# An antibody Fv against UPF0367 protein tsr0804

Our target is UPF0367 protein tsr0804, from Cyanophyceae.

Target sequence: MYTIDLILRHVPMPVSIERKESAAAMAVYQQIQQAMASGTPTFLELTCDRQVGKKLTVLTSEIVAVQMADKDAPSSTISRGGFFAQLVQQTSN

Starting Fv, with heavy chain (HC) and light chain (LC) each numbered sequentially: VH: EVQLVQSGAEVKKPGASVKVSCKASGYTFTRSTIHWVRQAPGQGLEWMGRIIIYDGNTNYAQKFQGRVTMTRDTSISTAYMELSRLRSDDTAVYYCARDLFDYWGQGTLVTVSS VL: QSVLTQPPSVSEAPRQRVTISCSGSSSISSNSLMHWYQQLPGKAPKLLIYYNSNRAAGVSDRFSGSKSGTSASLAISGLQSEDEADYYCAAWHFSLGEWVFGGGTKLTVL

Modelled complex:
């Protein structure tokens, strides 16, 4: 299971979605990356494989950062959350 | 149904300016991005730039920087593209398109001739 | 044409399969997502494929897209005379900060 975490401007916690397959997770990561760079689309709708039927709509201009990680990876030095959580706190003011 | 309806064809002389309108309906206009794409006769599609309707932020292709201005009027759900200092190679059909180019206007022919 | 290169034309017989290539130059990122548009004669372009392989609403499953590295393909199976059109690939160019379109491919169904 792969996680994609977004830091949103003025939101104190990351927003997360999950994908079962690495290719699907990479596709979502690339969609978000392109949206942040191009400003297009203005609103990005995201779904989650773990929470079926959940829809998350994000204003693209409010995305500060995006991270993809293998949830099942054993590495603690690349773990989702540590550095990313610190970044969220810095941007939430 | 989503629609983008553009203003009519125009004939201009070199050195003039043209302003093309794109009226949106069938969706929340302020939640979209409007692109402008042109196509010279017998040629391919050329991206000119886009405007984020929510805040009016623009991004212009380098080729058109300094000659193009994109604006919107949210009260009438209309986007505008103005191209100045026209020359004969600006003769093209000008399209507006939404978001990931999922809906397109019908196109506006602009002819620049002396 | 400089960033995204397409063959100027392709042709194939009815009911056969054709592919249209779109080759990214070295300046485009392998992370760029490819999109495909159909333009019927005298009409505005229509979205066919977005994010490499997703079909737009209402688009036949005869159309499919794929991408490997900076190169992408649009495949059309069961060719019909209604498929005669110009086909464009497009991508966001991260370094230029611009959208780029391929030069277009004219499909003829013989």
């Amino acid at each position: 299971m792969y996680t994609i975490d977004l830091i949103l401007r003025h939101v104190p916690m990351p927003v997360s979605i999950e994908r079962k397959e690495s290719a699907a997770a990479m596709a979502v990561y690339q969609q978000i990356q392109q949206a942040m760079a191009s400003g297009t689309p203005t609103f990005l709708e995201l779904t989650c494989d773990r929470q079926v039927g959940k829809k998350l709509t994000v204003l693209t201009s409010e995305i500060v950062a995006v991270q993809m990680a293998d949830k099942d990876a054993p590495s603690s030095t690349i773990s989702r959350g540590g550095f990313f959580a610190q970044l969220v706190q810095q941007t939430s003011n | 149904e989503v629609q983008l309806v553009q203003s009519g064809a125009e004939v201009k002389k070199p050195g003039a300016s043209v302003k093309v309108s794109c009226k949106a309906s069938g969706y929340t206009f302020t939640r979209s991005t409007i692109h402008w794409v042109r196509q010279a006769p017998g040629q391919g599609l050329e991206w000119m730039g886009r405007i984020i309707i929510y805040d009016g932020n623009t991004n212009y292709a380098q080729k058109f920087q300094g000659r193009v201005t994109m604006t919107r009027d949210t009260s009438i759900s209309t986007a505008y593209m103005e191209l100045s200092r026209l020359r004969s190679d600006d003769t093209a059909v000008y399209y507006c398109a939404r978001d990931l180019f999922d809906y397109w206007g019908q196109g506006t022919l602009v002819t620049v001739s002396s | 044409q400089s960033v995204l290169t397409q063959p100027p034309s392709v042709s194939e017989a009815p009911r056969q399969r054709v592919t249209i290539s779109c080759s990214g130059s070295s300046s485009i990122s392998s992370n760029s997502l490819m999109h495909w548009y159909q333009q019927l004669p005298g009409k505005a372009p229509k979205l066919l494929i977005y994010y490499n392989s997703n079909r737009a609403a209402g688009v036949s499953d005869r159309f499919s897209g794929s991408k490997s590295g900076t190169s992408a393909s649009l495949a059309i199976s069961g060719l019909q005379s209604e498929d005669e059109a110009d086909y464009y690939c497009a991508a966001w160019h991260f370094s230029l900060g611009e959208w780029v379109f391929g030069g277009g491919t004219k499909l003829t169904v013989l």

Nothing here has been assayed: every structure and every effect on binding is a model's prediction.

## 1. LC L33A and W92L

We begin at a target helix, where LC Leu33 lies against Gln30, Gln31 and Gln34, and LC Trp92 against Gln34, Ala37 and Ser38. The L33A/W92L variant is predicted to bind the target worse, so the parent sequence stays. The model cannot place this candidate reliably. Both replacements shrink a hydrophobic side chain, which may leave the helix poorly covered.

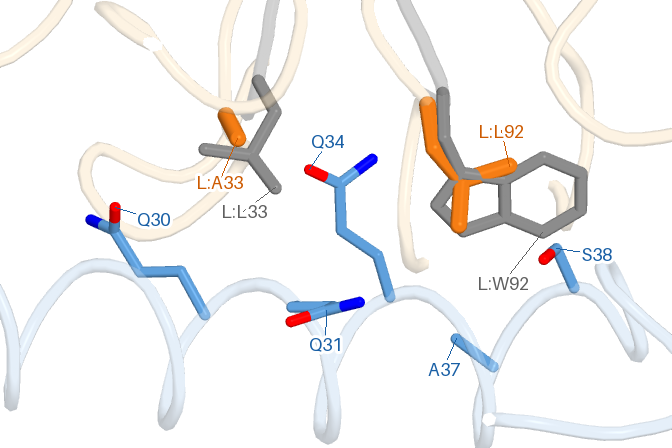
LC W92L and L33A beside target Gln30, Gln31, Gln34, Ala37 and Ser38, with old side chains gray, new ones orange and target residues blue. Each close-up shows one of several predicted models, with close polar atoms joined by dashes; the text counts only contacts that most of the models share.

## 2. HC R50K and LC L33V

HC Arg50 hydrogen-bonds to the backbone of target Ser38, and LC Leu33 rests on the helix glutamines. With R50K and L33V, the binder is expected to hold the target less firmly, and we discard both. No trustworthy arrangement emerges. Lysine keeps the charge but lacks arginine's reach, and valine branches closer to the backbone than leucine, so either could spoil the fit.

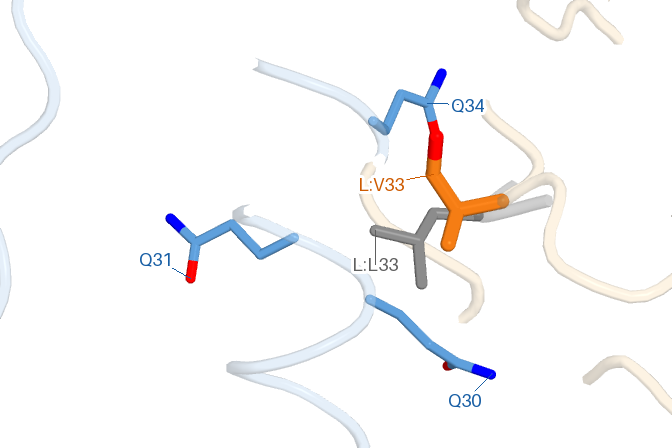
LC L33V beside target Gln30, Gln31 and Gln34.

## 3. HC R31Q and LC L33T

HC Arg31 leans on Phe43 in a target strand, and we replace it together with LC Leu33 on the helix. According to the structural model, R31Q with L33T decreases binding, and the parent sequence stands. The complex is too uncertain to read. Threonine's polarity might seem to suit glutamines, but leucine's shape may matter more, and we cannot separate the effect of R31Q.

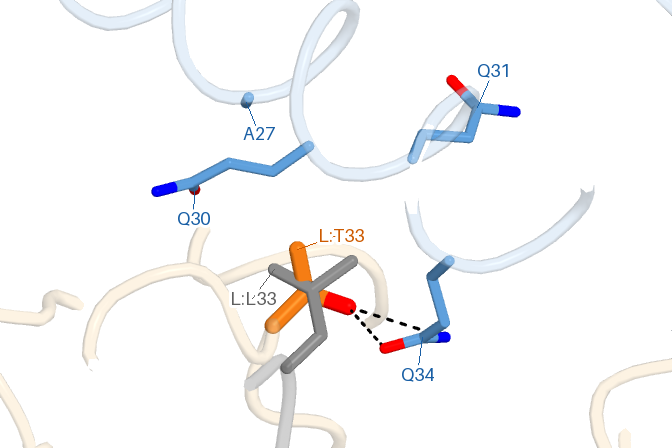
LC L33T beside target Ala27, Gln30, Gln31 and Gln34.

## 4. HC T33Q, LC N31S and LC Y51Q

HC Thr33 hydrogen-bonds to Thr42 and the Gly39 backbone in a target loop. LC Asn31 bonds to target Gln30, and LC Tyr51 touches target Gln31. Owing to these replacements, the modelled complex weakens, and none is kept. We get no dependable structure. Glutamine might crowd the loop, while the LC replacements give up reach and an aromatic ring.

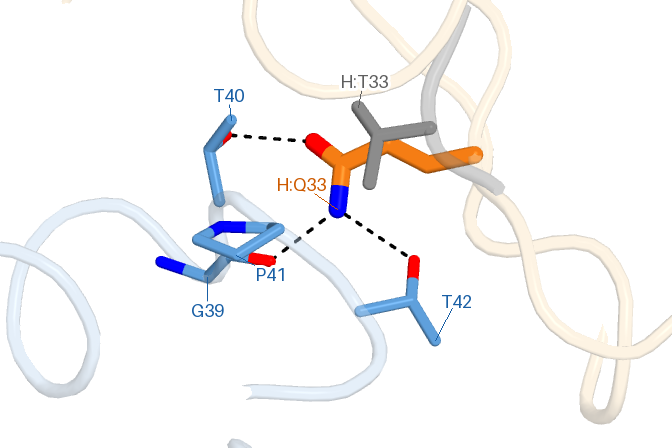
HC T33Q beside target Gly39, Thr40, Pro41 and Thr42.

## 5. HC Y54L and LC F94Y

HC Tyr54 meets Leu59 on a target strand, and LC Phe94 covers target Gln33, Gln34 and Ala37. The Y54L/F94Y variant is predicted to bind better and becomes the parent sequence. HC Leu54 still meets Leu59, a natural hydrophobic pairing. LC Tyr94 keeps the ring's contacts and adds a hydrogen bond to the Gln34 backbone. That bond plausibly helps, though the replacements share the credit.

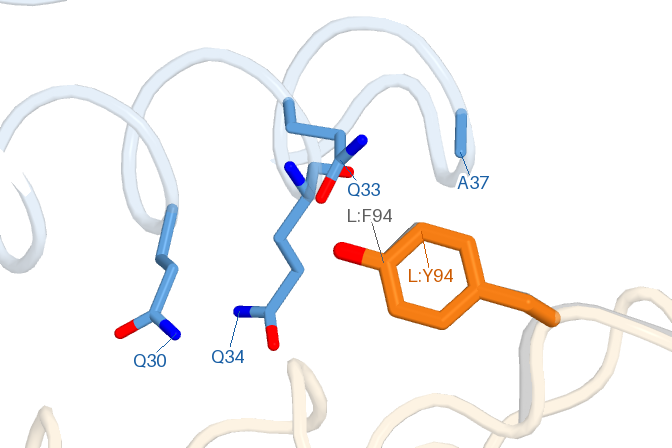
LC F94Y beside target Gln30, Gln33, Gln34 and Ala37.

## 6. HC S32A and LC S53N

HC Ser32 bonds through its backbone to target Thr42, while LC Ser53 has no lasting contact with the target. With S32A and S53N, the binder is expected to hold the target more firmly, and we carry both forward. HC Ala32 only grazes Thr42, and LC Asn53 stays clear. HC Asp99 settles against target Pro41, a contact also seen at the start. The contacts do not readily explain this gain.

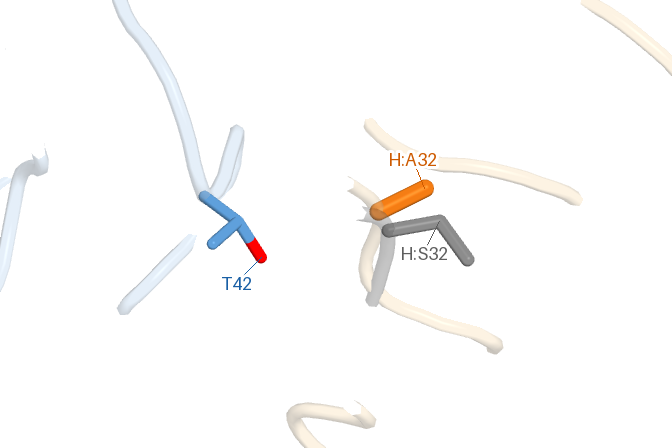
HC S32A beside target Thr42.

## 7. LC Y51N and Y94L

LC Tyr51 touches target Gln31, and LC Tyr94 both covers the helix and bonds to its backbone at Gln34. According to the structural model, Y51N with Y94L sharply decreases binding, so both tyrosines stay. The model finds no convincing way to seat this candidate. Perhaps the helix needs flat rings, which can lie along glutamine side chains as neither replacement can.

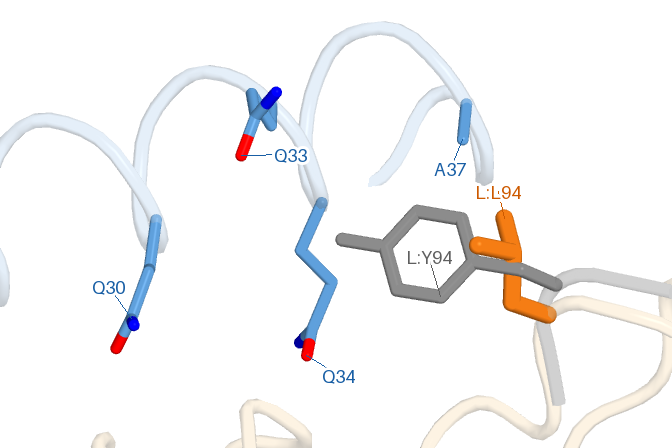
LC Y94L beside target Gln30, Gln33, Gln34 and Ala37.

## 8. HC R50N and D99Q

HC Arg50 bonds to the backbone of target Ser38, and HC Asp99 sits against target Pro41. Owing to R50N and D99Q, the computed complex weakens, and we keep the parent sequence. HC Gln99 retains Pro41 and adds a bond to the Thr42 backbone. But HC Asn50 merely brushes target Ser38 and Thr40, and HC His35 loses Thr40. The new bond apparently cannot repay those losses.

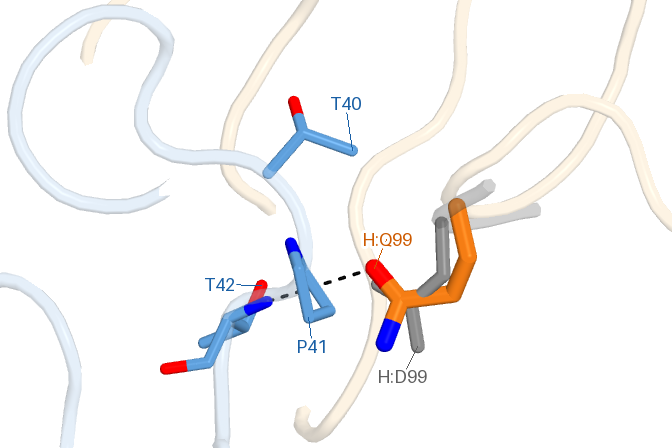
HC D99Q beside target Thr40, Pro41 and Thr42.

## 9. LC L33H, Y51V and W92Y

LC Leu33, Tyr51 and Trp92 together line the target helix from Gln30 to Ser38. The L33H/Y51V/W92Y variant is predicted to bind far worse, and we set it aside. Its position on the target is unresolved. Changing so many shapes along one helix probably disrupts the fit, although we cannot single out a cause.

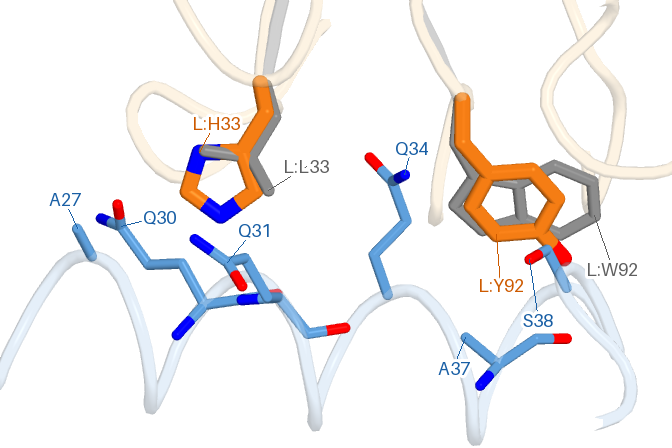
LC L33H and W92Y, laid onto the earlier design's pose, beside target Ala27, Gln30, Gln31, Gln34, Ala37 and Ser38.

## 10. HC L54G and LC L33Y

HC Leu54 meets target Leu59, and LC Leu33 rests on target Gln30, Gln31 and Gln34. With L54G and L33Y, the binder is expected to hold the target much less firmly, so both leucines remain. Again there is no reliable structure. Glycine offers Leu59 no side chain and loosens the binder's loop, while tyrosine may sit awkwardly against the helix.

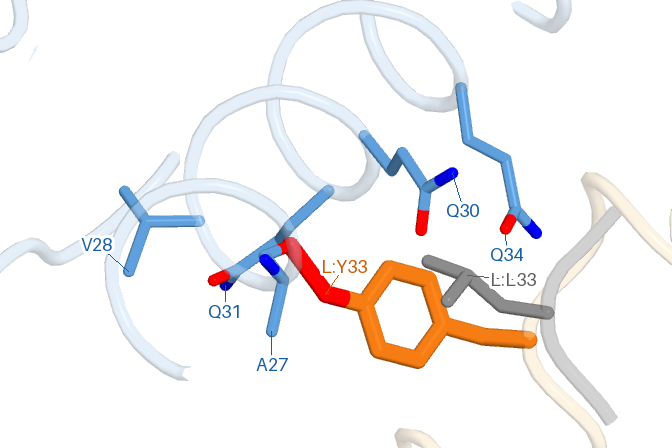
LC L33Y beside target Ala27, Val28, Gln30, Gln31 and Gln34.

## 11. HC R31S, LC L33P and LC Y94W

HC Arg31 leans on target Phe43, LC Leu33 covers the helix glutamines, and LC Tyr94 bonds to the target's Gln34 backbone. According to the structural model, these replacements leave binding about the same, and the parent sequence stays.

HC Ser31 still touches Phe43. LC Pro33 loses target Gln31 but keeps Gln30 and Gln34, bonding to the latter through its backbone. LC Trp94 keeps tyrosine's packing without its bond. New hydrogen bonds join LC Ser32 to Gln34 and HC Asp99 to the target's Thr42 backbone, so gains and losses may cancel.

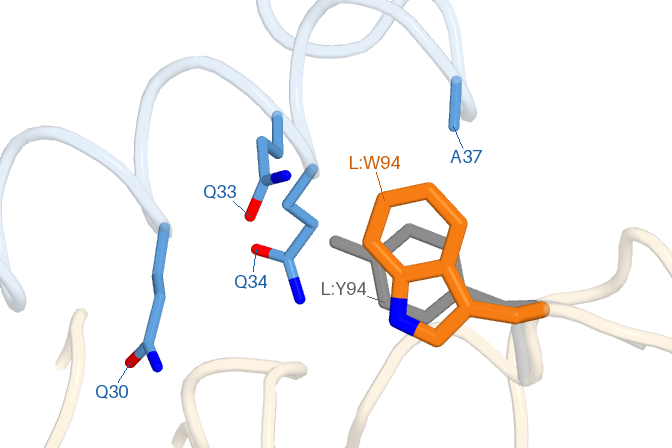
LC Y94W beside target Gln30, Gln33, Gln34 and Ala37.

## 12. HC A32S and LC Y94F

Now we restore two starting residues, where HC Ala32 grazes target Thr42 and LC Tyr94 bonds to the target's Gln34 backbone. Owing to A32S and Y94F, the modelled complex weakens, and both are dropped. LC Phe94 packs as before but has no hydroxyl to bond with, and HC Ser32 still only grazes Thr42. HC Thr33 loses its bond to target Gly39, and HC Asp99 leaves target Pro41. Both helix and loop may contribute to the decline.

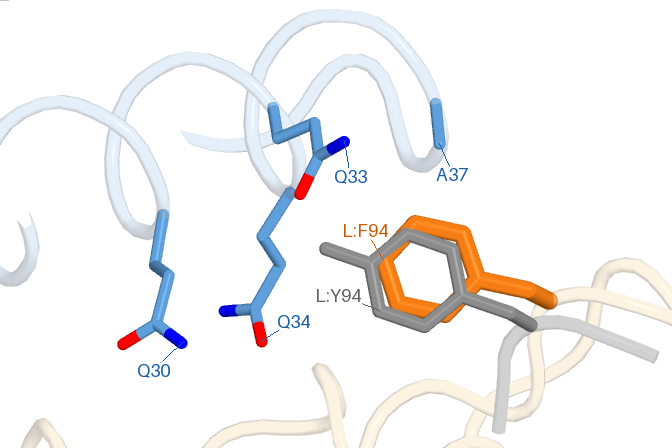
LC Y94F beside target Gln30, Gln33, Gln34 and Ala37.

## 13. HC A32S and F101M

HC Ala32 lightly touches target Thr42, and HC Phe101 makes no regular contact with the target. The A32S/F101M variant is predicted to bind worse, leaving the parent sequence in place. Neither new side chain gains a contact, and HC Asp99 again leaves target Pro41. That recurrence suggests alanine helps seat the binder on this loop, though A32S is never tried alone.

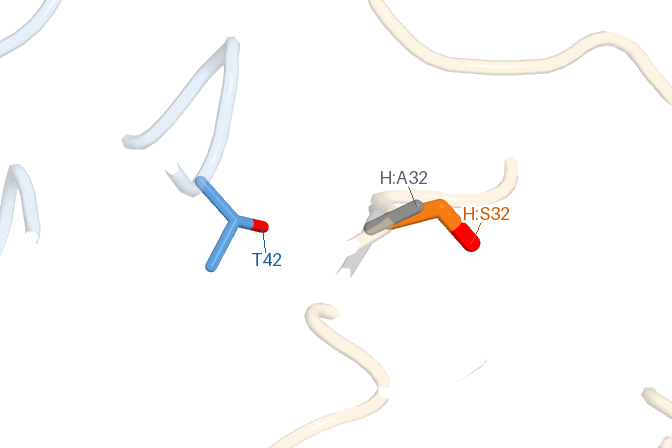
HC A32S beside target Thr42.

## 14. HC T33A, LC S30D and LC N54Q

HC Thr33 hydrogen-bonds to target Thr42 and the Gly39 backbone. LC Ser30 skims target Gln30, and LC Asn54 has no stable contact. With these replacements, the binder is expected to hold the target more firmly, giving us a new parent sequence.

HC Ala33 gives up threonine's bonds but reaches Thr42 through its own backbone, and HC Asp99 gains a bond to the Thr42 backbone. LC Asp30 still skims Gln30, and LC Gln54 stays clear. A small side chain may let the loop approach more closely, but the credit belongs to the whole set.

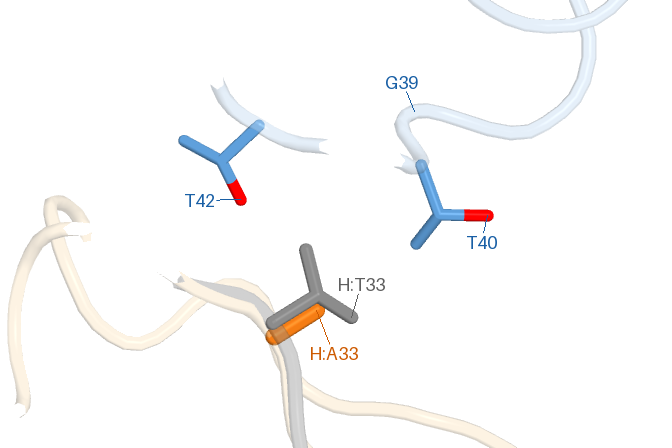
HC T33A beside target Gly39, Thr40 and Thr42.

## 15. HC I52V, LC N31S and LC L33Y

HC Ile52 covers target Gly39, LC Asn31 bonds to target Gln30, and LC Leu33 lies along the helix. According to the structural model, these replacements greatly decrease binding, and none is adopted. LC Tyr33 keeps leucine's contacts and adds bonds to target Gln34 and the Ala27 backbone. Yet HC Val52 scarcely reaches Gly39, LC Ser31 touches Gln30 without bonding, and LC Trp99 loses Gln34. Those losses seem to outweigh the extra bonds.

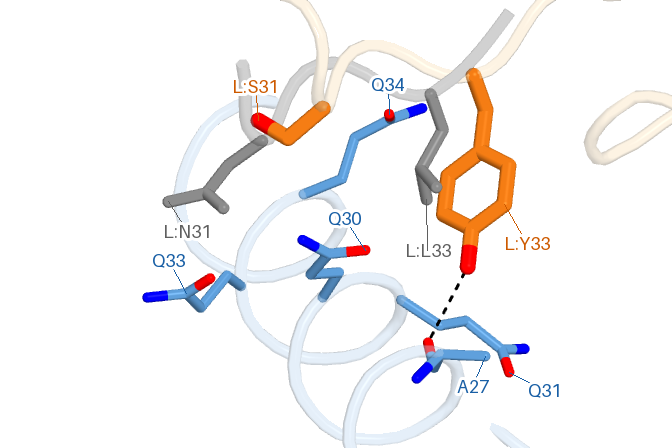
LC L33Y and N31S beside target Ala27, Gln30, Gln31, Gln33 and Gln34.

## 16. HC R50S and L54Q

HC Arg50 bonds to the backbone of target Ser38, and HC Leu54 meets target Leu59. Owing to R50S and L54Q, the computed complex weakens, and the parent sequence stays. Neither new residue keeps hold of the target, although LC Tyr94 picks up target Gln33. Serine is probably too short, and glutamine too polar to partner Leu59.

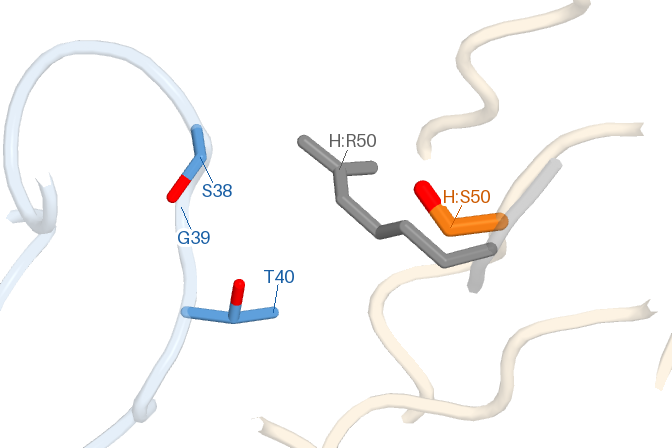
HC R50S beside target Ser38, Gly39 and Thr40.

## What this target wants

The best design is candidate 14, carrying HC S32A, T33A and Y54L with LC S30D, S53N, N54Q and F94Y. It is predicted to bind far better than the start, with moderate confidence in the modelled interface.

Final sequence: VH: EVQLVQSGAEVKKPGASVKVSCKASGYTFTRAAIHWVRQAPGQGLEWMGRIIILDGNTNYAQKFQGRVTMTRDTSISTAYMELSRLRSDDTAVYYCARDLFDYWGQGTLVTVSS VL: QSVLTQPPSVSEAPRQRVTISCSGSSSISDNSLMHWYQQLPGKAPKLLIYYNNQRAAGVSDRFSGSKSGTSASLAISGLQSEDEADYYCAAWHYSLGEWVFGGGTKLTVL

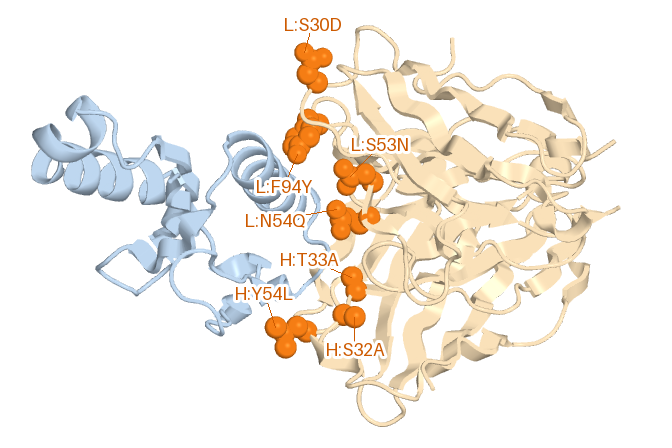
The whole final complex, with the target pale blue, the binder pale orange and side chains that differ from the start as orange spheres.

Along the target helix, the predictions favor broad packing from LC Leu33, Tyr51, Trp92, Tyr94 and Trp99, with hydrogen bonds from LC Asn31 to Gln30 and LC His35 to Gln34. At LC 94 they favor a ring with a polar group, preferably tyrosine.

Across the target's loop and strands, they favor small residues at HC 32 and 33, with HC Asp99 meeting Pro41 and Thr42. They also favor arginine's reach from HC 50 to the Ser38 backbone, and hydrophobic side chains at HC 52 and 54 against Gly39 and Leu59. HC 31, on Phe43, looks more tolerant.

Since every replacement comes with others, these preferences are inferences. The predictions argue against shortening HC Arg50, removing the LC rings and replacing LC Leu33, where only proline appears in a candidate that holds level. Nor do they favor adding hydrogen bonds at the cost of the surrounding fit.